User: The target is an EthD domain-containing protein from Hyphomicrobiales: MSTKLVVMYPKPADPAQFDSYFRGTHAPLVAKMPGLRSSSFGPVSGPDGGEGPYFWIFVGTWDSKDALGAALSSPEGQTAVADIPNYSPDAPTIAVIDSTDV

The starting nanobody, numbered sequentially, is: EVQLLESGGGEVQPGGSLRLSCAASGFTFRWDLDSWYRQAPGKQREWVSTIFWDGIAIYAESVKGRFTISRDNAKNTLYLQMSSLRAEDTAVYYCAKSVLTKRGKRYIGPEYWGQGTLVTVKP

The predicted pose of the binder on its target:
Amino acid sequence: MSTKLVVMYPKPADPAQFDSYFRGTHAPLVAKMPGLRSSSFGPVSGPDGGEGPYFWIFVGTWDSKDALGAALSSPEGQTAVADIPNYSPDAPTIAVIDSTDV
Amino acid sequence: EVQLLESGGGEVQPGGSLRLSCAASGFTFRWDLDSWYRQAPGKQREWVSTIFWDGIAIYAESVKGRFTISRDNAKNTLYLQMSSLRAEDTAVYYCAKSVLTKRGKRYIGPEYWGQGTLVTVKP
């Protein structure tokens, strides 16, 4: 029983710059967010290796929606969110999962 | 200069409803992450709800299913619709905004707070 924040990015004008910035700058900022239990991210493709519906997806896991809300309200969370325009010219799509581990 | 003004508070019976508003001025929206907080007498300020720039909302467990956060970007106004109110919802309610600028400069919300609006749910 956990809460996942899913951030789905559209294709940027410069995919190589997005990739480099996300891995080198953005991900370290996200790692500082309080209560973050785990995260994963990377480029997205379709099942056949072609283009997927998004360019890049980030998934972060917290213990609860309360923990996620506290993380987003923290200075570290606000810093991470404020960094997004530096590598993604268009706003990503956000989803929240009430996650059941199997 | 950023200004936030909460309104819509008042006294209500248990089970009642209120709609809070937060009018914002002094900056231009882009990718807003907006929140409501509350502070009961003698307690620390607690998070209530957040709405993301794409309209997705998350809620504290204590208010889930009873409160709805929304935003009208044309009016630069954040709302909190509260229903099924309980005595434990009595608090001063505050809005807070985090605003992403086009140049990546950060406006720190919840450091942009209004003066709050009091909600009293009668015993």

All structures and binding outcomes here are predicted, not measured.

The first candidate is D54Y/Y59F, in CDR2. Asp54 hydrogen-bonds to the backbone of target Ile94, while Tyr59 grazes target Lys65 and Asp66. Is this variant worse at binding than the start?

Model: Yes, it is predicted to be worse, and no reliable complex emerges. Losing the hydrogen bond may matter, though the two mutations cannot be separated. The start remains the current lead.

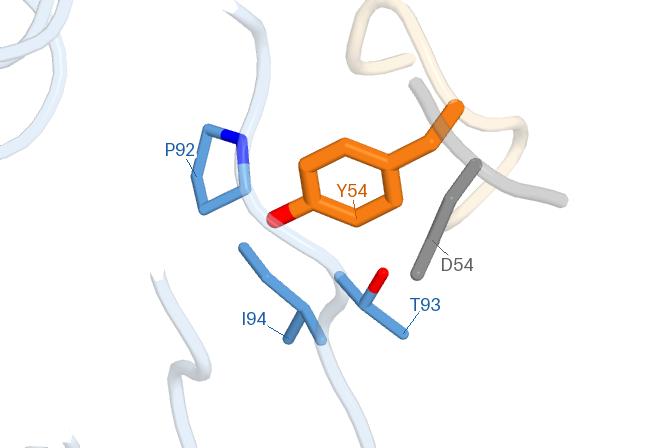
D54Y, with the old side chain gray, the new one orange, and target Pro92, Thr93 and Ile94 blue. Dashes in these pictures mark polar contacts in a single prediction; the text follows the consensus of the predictions, so the two can differ.

User: In CDR3, Ser98 hydrogen-bonds to target Gln78. Is binding diminished in the S98I variant?

Model: No; predicted binding is greatly enhanced. Ile98 rests against Gln78, suggesting that covering this helical residue is worth more than an exposed hydrogen bond. This becomes the current lead.

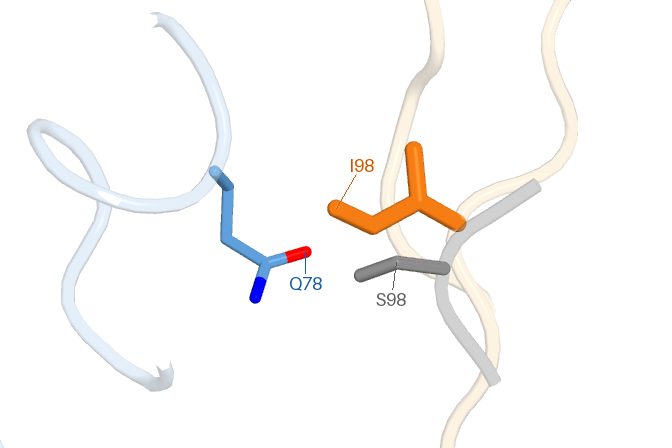
S98I beside target Gln78.

User: CDR2's Phe52 contacts target Leu5, Leu72 and Ile94; CDR3's Glu111 skims target Ser73 and Gln78. Suppose F52W/E111L were present. Would this be a poorer binder?

Model: No, a better one in the prediction, and both mutations carry forward. Trp52 keeps those contacts and adds target Val96, while Leu111 lies against Gln78. Binder Trp53 and Ile58 also gain target Ala91 and Lys65, respectively. Broader nonpolar contact probably helps, though neither mutation can claim the credit alone.

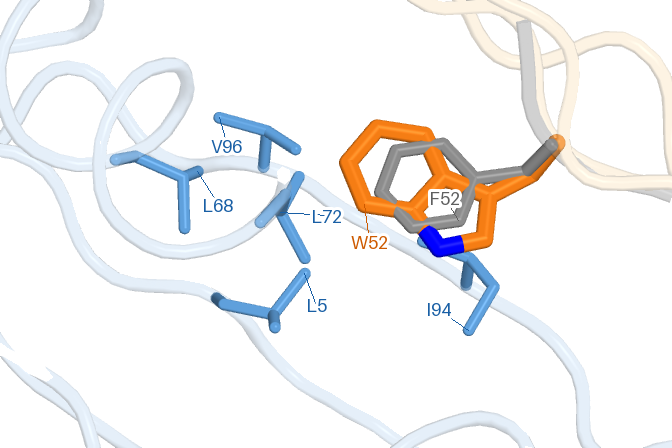
F52W among target Leu5, Leu68, Leu72, Ile94 and Val96.

User: Asp54 both touches and hydrogen-bonds to target Ile94; CDR3's Leu100 meets target Ala82 and Pro85. What does D54E/L100V do to the interaction?

Model: It loosens the modelled interaction sharply. Glu54 keeps only the hydrogen bond, Val100 reaches only Ala82, and binder Trp52 loses target Val96. Either mutation could be disturbing the fit.

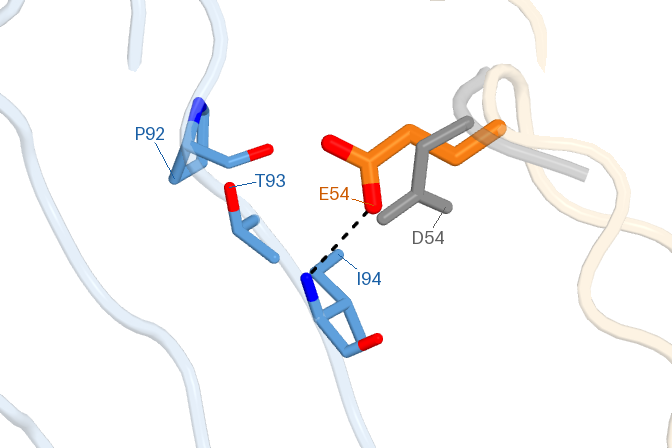
D54E near target Pro92, Thr93 and Ile94.

User: Pro110 in CDR3 has no lasting target contact. Predict the effect of P110T on complex formation.

Model: It is predicted to be strongly disfavoured. Thr110 makes no lasting contact either, and binder Trp53 loses target Ala91. The contacts explain little; proline may help shape this version of the loop.

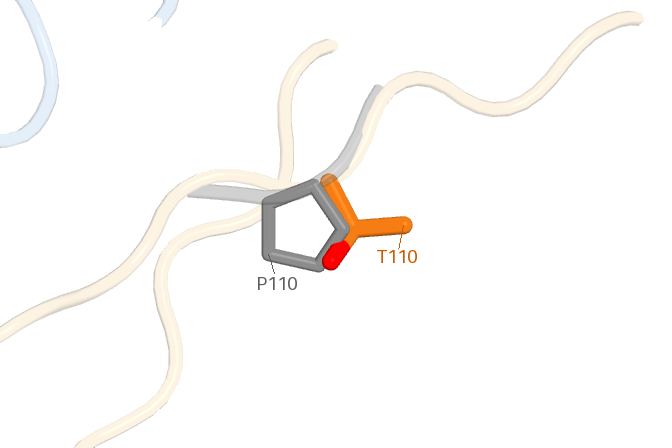
P110T, with no target residue close enough to draw.

User: CDR1's Trp31 lies against target Ile84, Pro85, Asp90, Ala91 and Pro92, and Leu111 against target Gln78. Before I order W31F/L111Y, does it hurt binding?

Model: Yes, predicted binding suffers badly, with no dependable placement of the nanobody. Phenylalanine may be too small to span that helix and loop, although Tyr111 could also contribute.

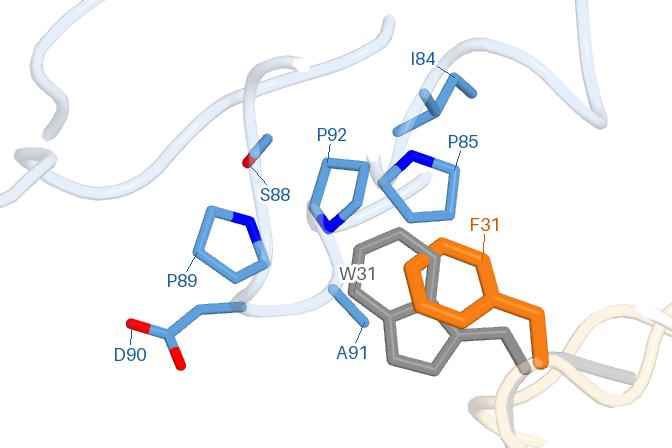
W31F beside target Ile84, Pro85 and Ser88 through Pro92.

User: W31L/K105N replaces the same tryptophan along with CDR3's Lys105, which brushes target Asn86. Is it worse at binding than the current lead?

Model: Yes, far worse by prediction, and the binding position is uncertain. Leucine is hydrophobic but lacks the broad ring, a plausible cause that this pair does not isolate.

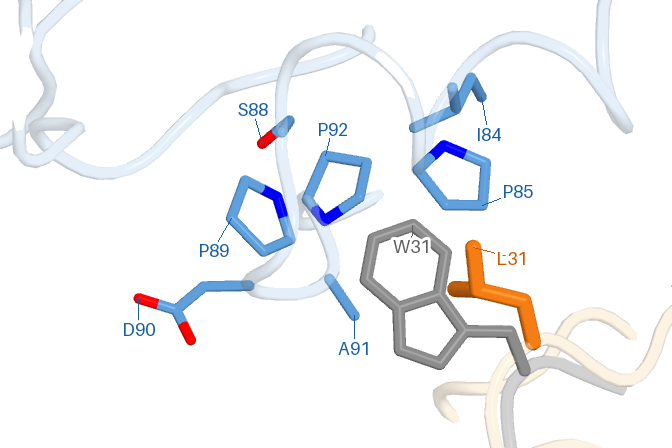
W31L beside target Ile84, Pro85 and Ser88 through Pro92.

User: Thr50 in CDR2 only just reaches target Leu72. Is binding diminished with T50V?

Model: Yes, expected binding is greatly diminished. Val50 grazes Leu72 and target Ser73, and framework Tyr37 and Trp47 gain hydrogen bonds to that serine. However, Trp47 loses target Lys65, and binder Asp54 loses its bond and packing with target Ile94. Replacing a hydroxyl with a methyl seems to shift the nanobody away from the target strand.

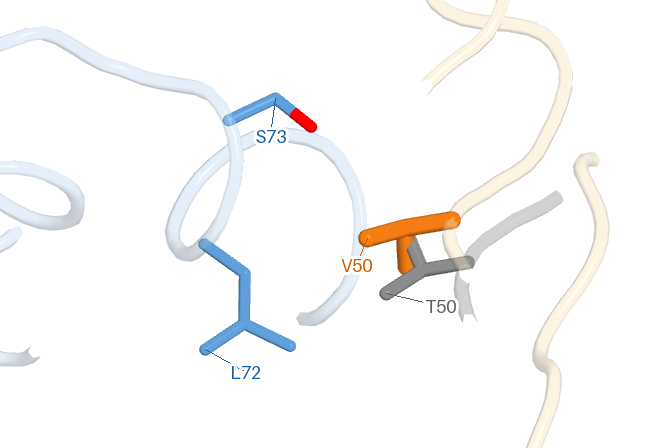
T50V near target Leu72 and Ser73.

User: Leu111 sits against target Gln78. Would L111Q make the nanobody a poorer binder?

Model: Yes, a much poorer one, as modelled. Gln111 still contacts Gln78, but binder Trp52 loses target Val96 and binder Arg106 loses target Asn86. A nonpolar side chain here may help seat the wider interface.

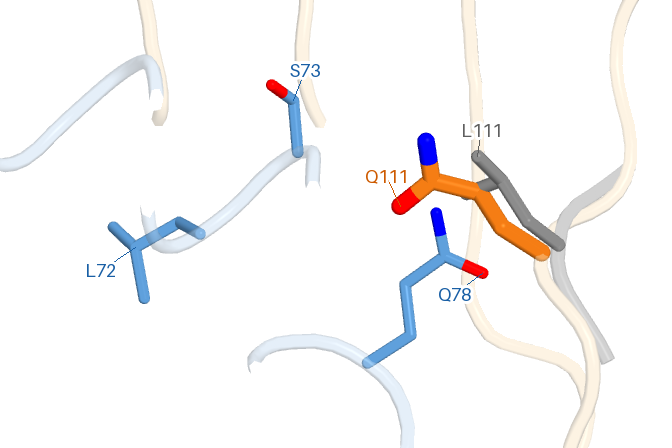
L111Q near target Leu72, Ser73 and Gln78.

User: Trp52 contacts target Leu5, Leu72, Ile94 and Val96, and Asp54 bonds to Ile94's backbone. Say what W52K/D54L does to the interaction.

Model: It is predicted to loosen it severely, leaving no trustworthy complex. Lysine would bring charge into a hydrophobic patch, and leucine's side chain cannot hydrogen-bond; either could be responsible.

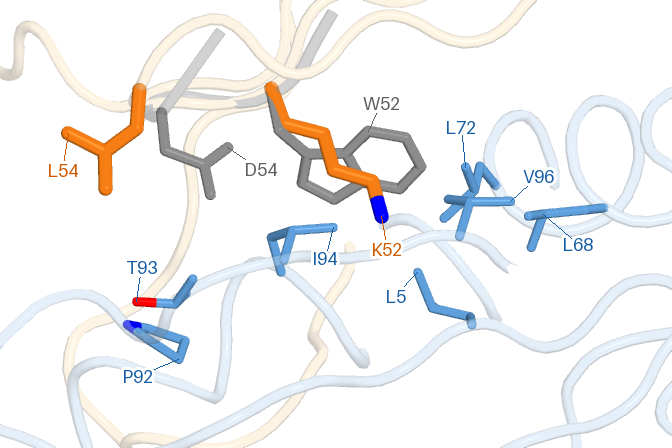
W52K/D54L laid onto the earlier pose, with target Leu5, Leu72, Ile94 and Val96.

User: W31G removes the ring resting on target Ile84, Pro85 and Asp90 through Pro92. What is the outlook for complex formation?

Model: It is predicted to be heavily disfavoured, with no settled binding position. This single mutation points to Trp31 as an anchor, although glycine's flexibility may add to the cost.

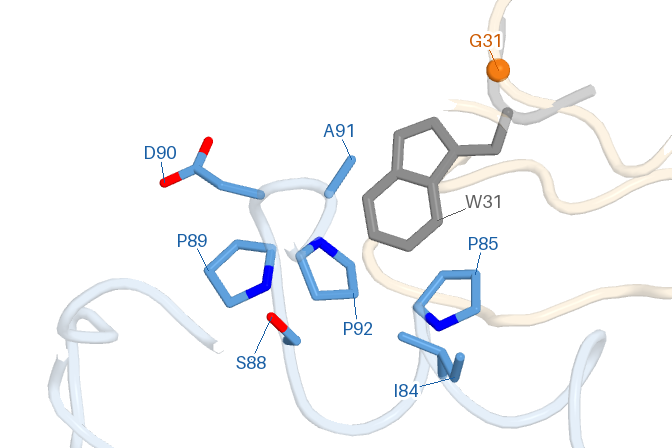
W31G laid onto the earlier pose, with target Ile84, Pro85 and Ser88 through Pro92.

User: W31R/W52I changes the tryptophans on the target's Pro92 loop and Leu72 patch. Before it goes on the order sheet, does it hurt binding?

Model: Yes, computed binding suffers greatly, and no convincing arrangement appears. Presumably charged arginine and smaller isoleucine are poor substitutes for broad aromatic faces, though their shares are unknown.

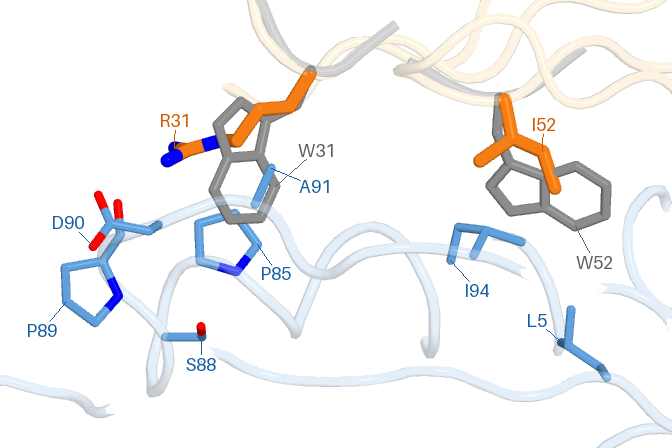
W31R/W52I laid onto the earlier pose, with target Leu5, Pro85, Ala91 and Ile94.

User: W31Q puts an amide where the ring meets target Pro85 and Pro92. Does it bind worse than the current lead?

Model: Yes, it is predicted to be far worse, without a reliable docking position. Glutamine can donate a hydrogen bond as tryptophan can, so the missing feature is probably the large nonpolar surface.

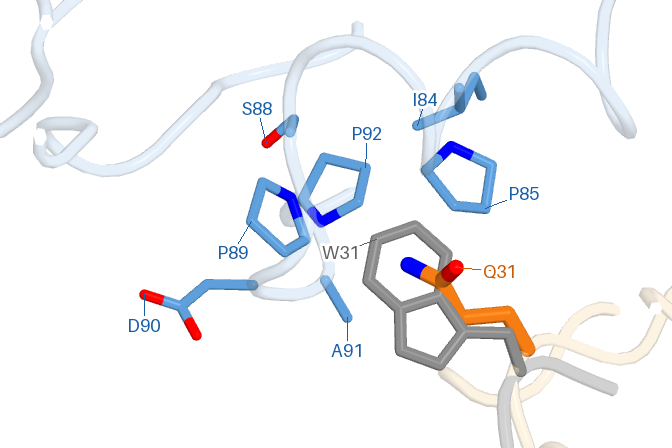
W31Q beside target Ile84, Pro85 and Ser88 through Pro92.

User: In CDR1, Phe29 has no persistent target contact, while Trp31 covers that proline-rich patch. Is binding diminished with F29L/W31F?

Model: Yes, steeply in the prediction, and the complex is ill-defined. Both candidates containing Phe31 fare badly, suggesting a smaller ring is insufficient. Each has a second mutation, however, and Leu29 might unsettle CDR1.

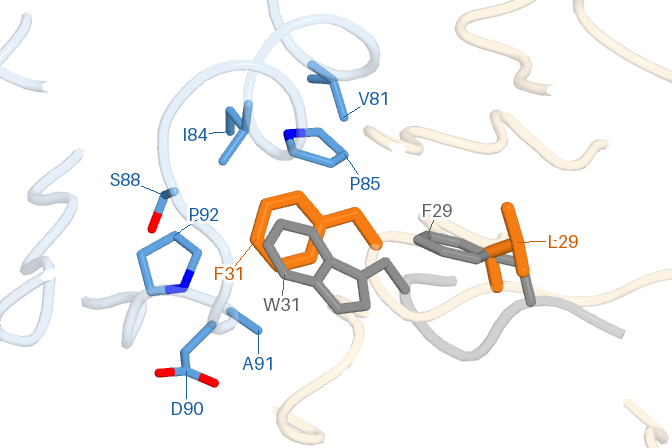
F29L/W31F laid onto the earlier pose, with target Val81, Ile84, Pro85 and Pro92.

User: CDR1's Leu33 touches target Val81. CDR2's Trp53 contacts target Val81, Ala91, Pro92 and Ile94, and hydrogen-bonds to Pro92's backbone. Suppose L33I/W53Y were present. Would the binder be poorer?

Model: Yes, it is expected to be much poorer, with no credible placement. Tyrosine may miss the backbone bond, or isoleucine's branching may fit Val81 less well.

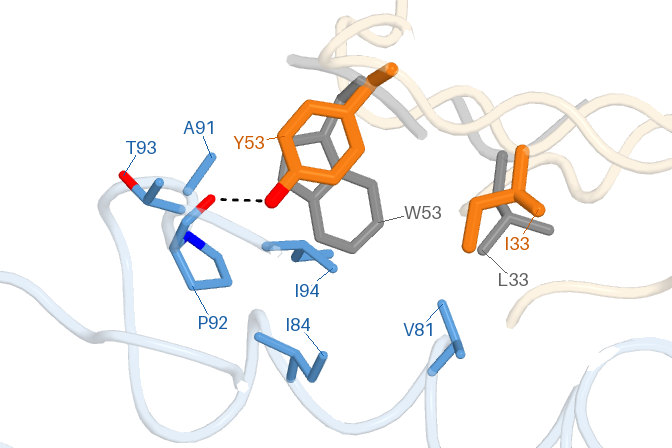
L33I/W53Y near target Val81, Ala91, Pro92 and Ile94.

User: Leu100 touches target Ala82 and Pro85, while Pro110 has no stable target partner. What does L100A/P110T do to the interaction?

Model: It tightens the predicted interaction, making this the current lead. Ala100 keeps only Ala82, Thr110 still lacks a partner, and binder Tyr107 replaces Arg106 against target Asn86. Since P110T alone fares far worse, Ala100 is what helps when Thr110 is present, perhaps by giving CDR3 room to resettle.

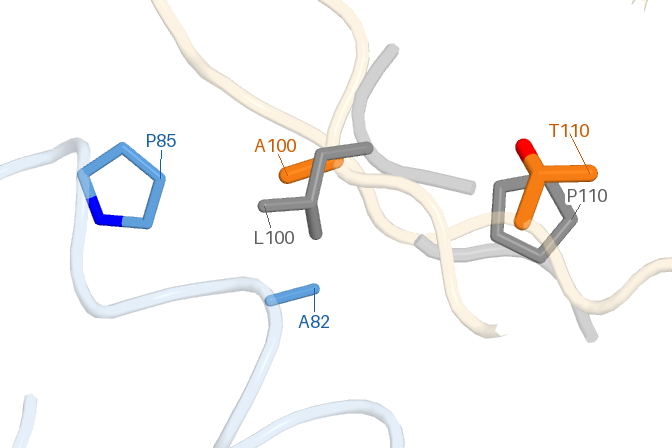
L100A/P110T with target Ala82 and Pro85.

User: Trp52 spans target Leu5, Leu72, Ile94 and Val96, and Ala100 meets target Ala82. Before I order W52F/A100L, does it hurt binding?

Model: Yes, modelled binding suffers heavily. Phe52 misses Val96 and binder Ile56 loses Ile94, although Leu100 regains target Pro85 and binder Trp53 adds target Ile84. The smaller ring may contribute, as may restoring the earlier unfavourable pairing of Leu100 with Thr110.

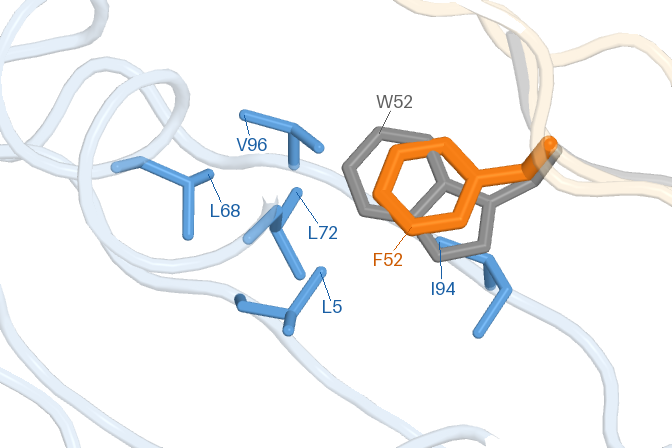
W52F among target Leu5, Leu68, Leu72, Ile94 and Val96.

User: CDR2's Ile56 rests on target Ile94, and CDR3's Ile108 grazes target Ala82. Is I56T/I108V worse at binding than the current lead?

Model: No, it is predicted to be about equivalent, so the current lead stays. Thr56 keeps the contact and adds a hydrogen bond to Ile94's backbone; Val108 still grazes Ala82. The new bond may merely repay the cost of taking a hydroxyl out of water.

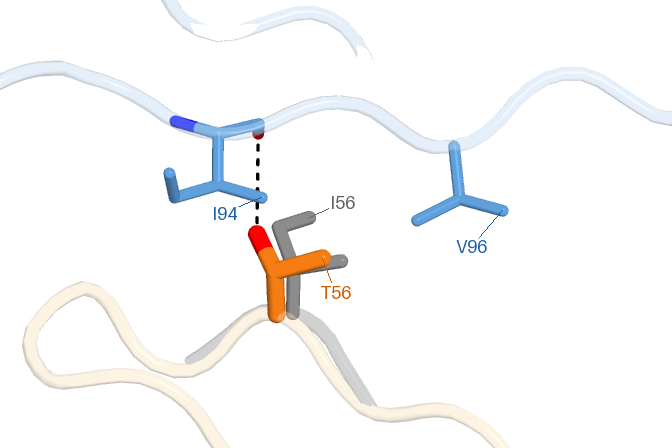
I56T beside target Ile94 and Val96.

User: Which design is best overall?

Model: The one carrying F52W/S98I/L100A/P110T/E111L, which has a confidently modelled interface and is predicted to bind far better than the start: EVQLLESGGGEVQPGGSLRLSCAASGFTFRWDLDSWYRQAPGKQREWVSTIWWDGIAIYAESVKGRFTISRDNAKNTLYLQMSSLRAEDTAVYYCAKIVATKRGKRYIGTLYWGQGTLVTVKP

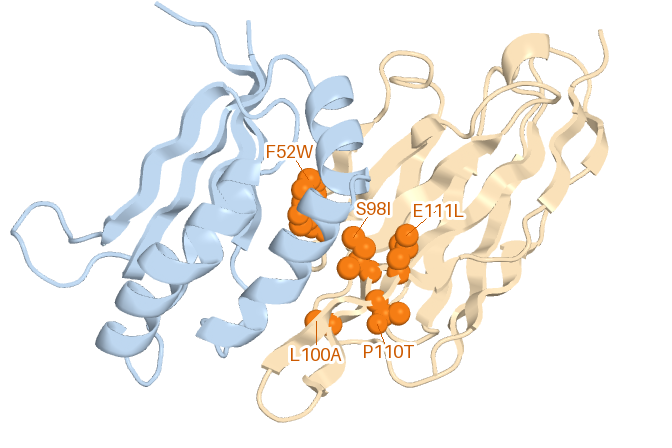
The final complex, with the target pale blue, the binder pale orange and side chains changed from the start as orange spheres.

User: What does this target want from a binder?

Model: The predictions favour broad aromatic side chains on its nonpolar patches: Trp31 on target Ile84, Pro85 and Pro89 through Pro92; Trp52 on target Leu5, Leu72, Ile94 and Val96; and Trp53 on target Val81, Pro92 and Ile94. They also favour keeping the hydrogen bonds from Trp53 and Asp54 to the target backbone. Framework Tyr37, Trp47 and Glu61 add support along the target helix from Lys65 to Ser73.

In CDR3, they favour nonpolar Ile98 and Leu111 against target Gln78, and a small Ala100 when Thr110 is present. In that loop, Arg106 forms a salt bridge with target Asp83, and Tyr107 engages target Pro85 and Asn86. Binder positions 56 and 108 tolerate modest changes.

They argue against shrinking the tryptophans or making those positions polar, and against Val50, Gln111, or Thr110 paired with Leu100.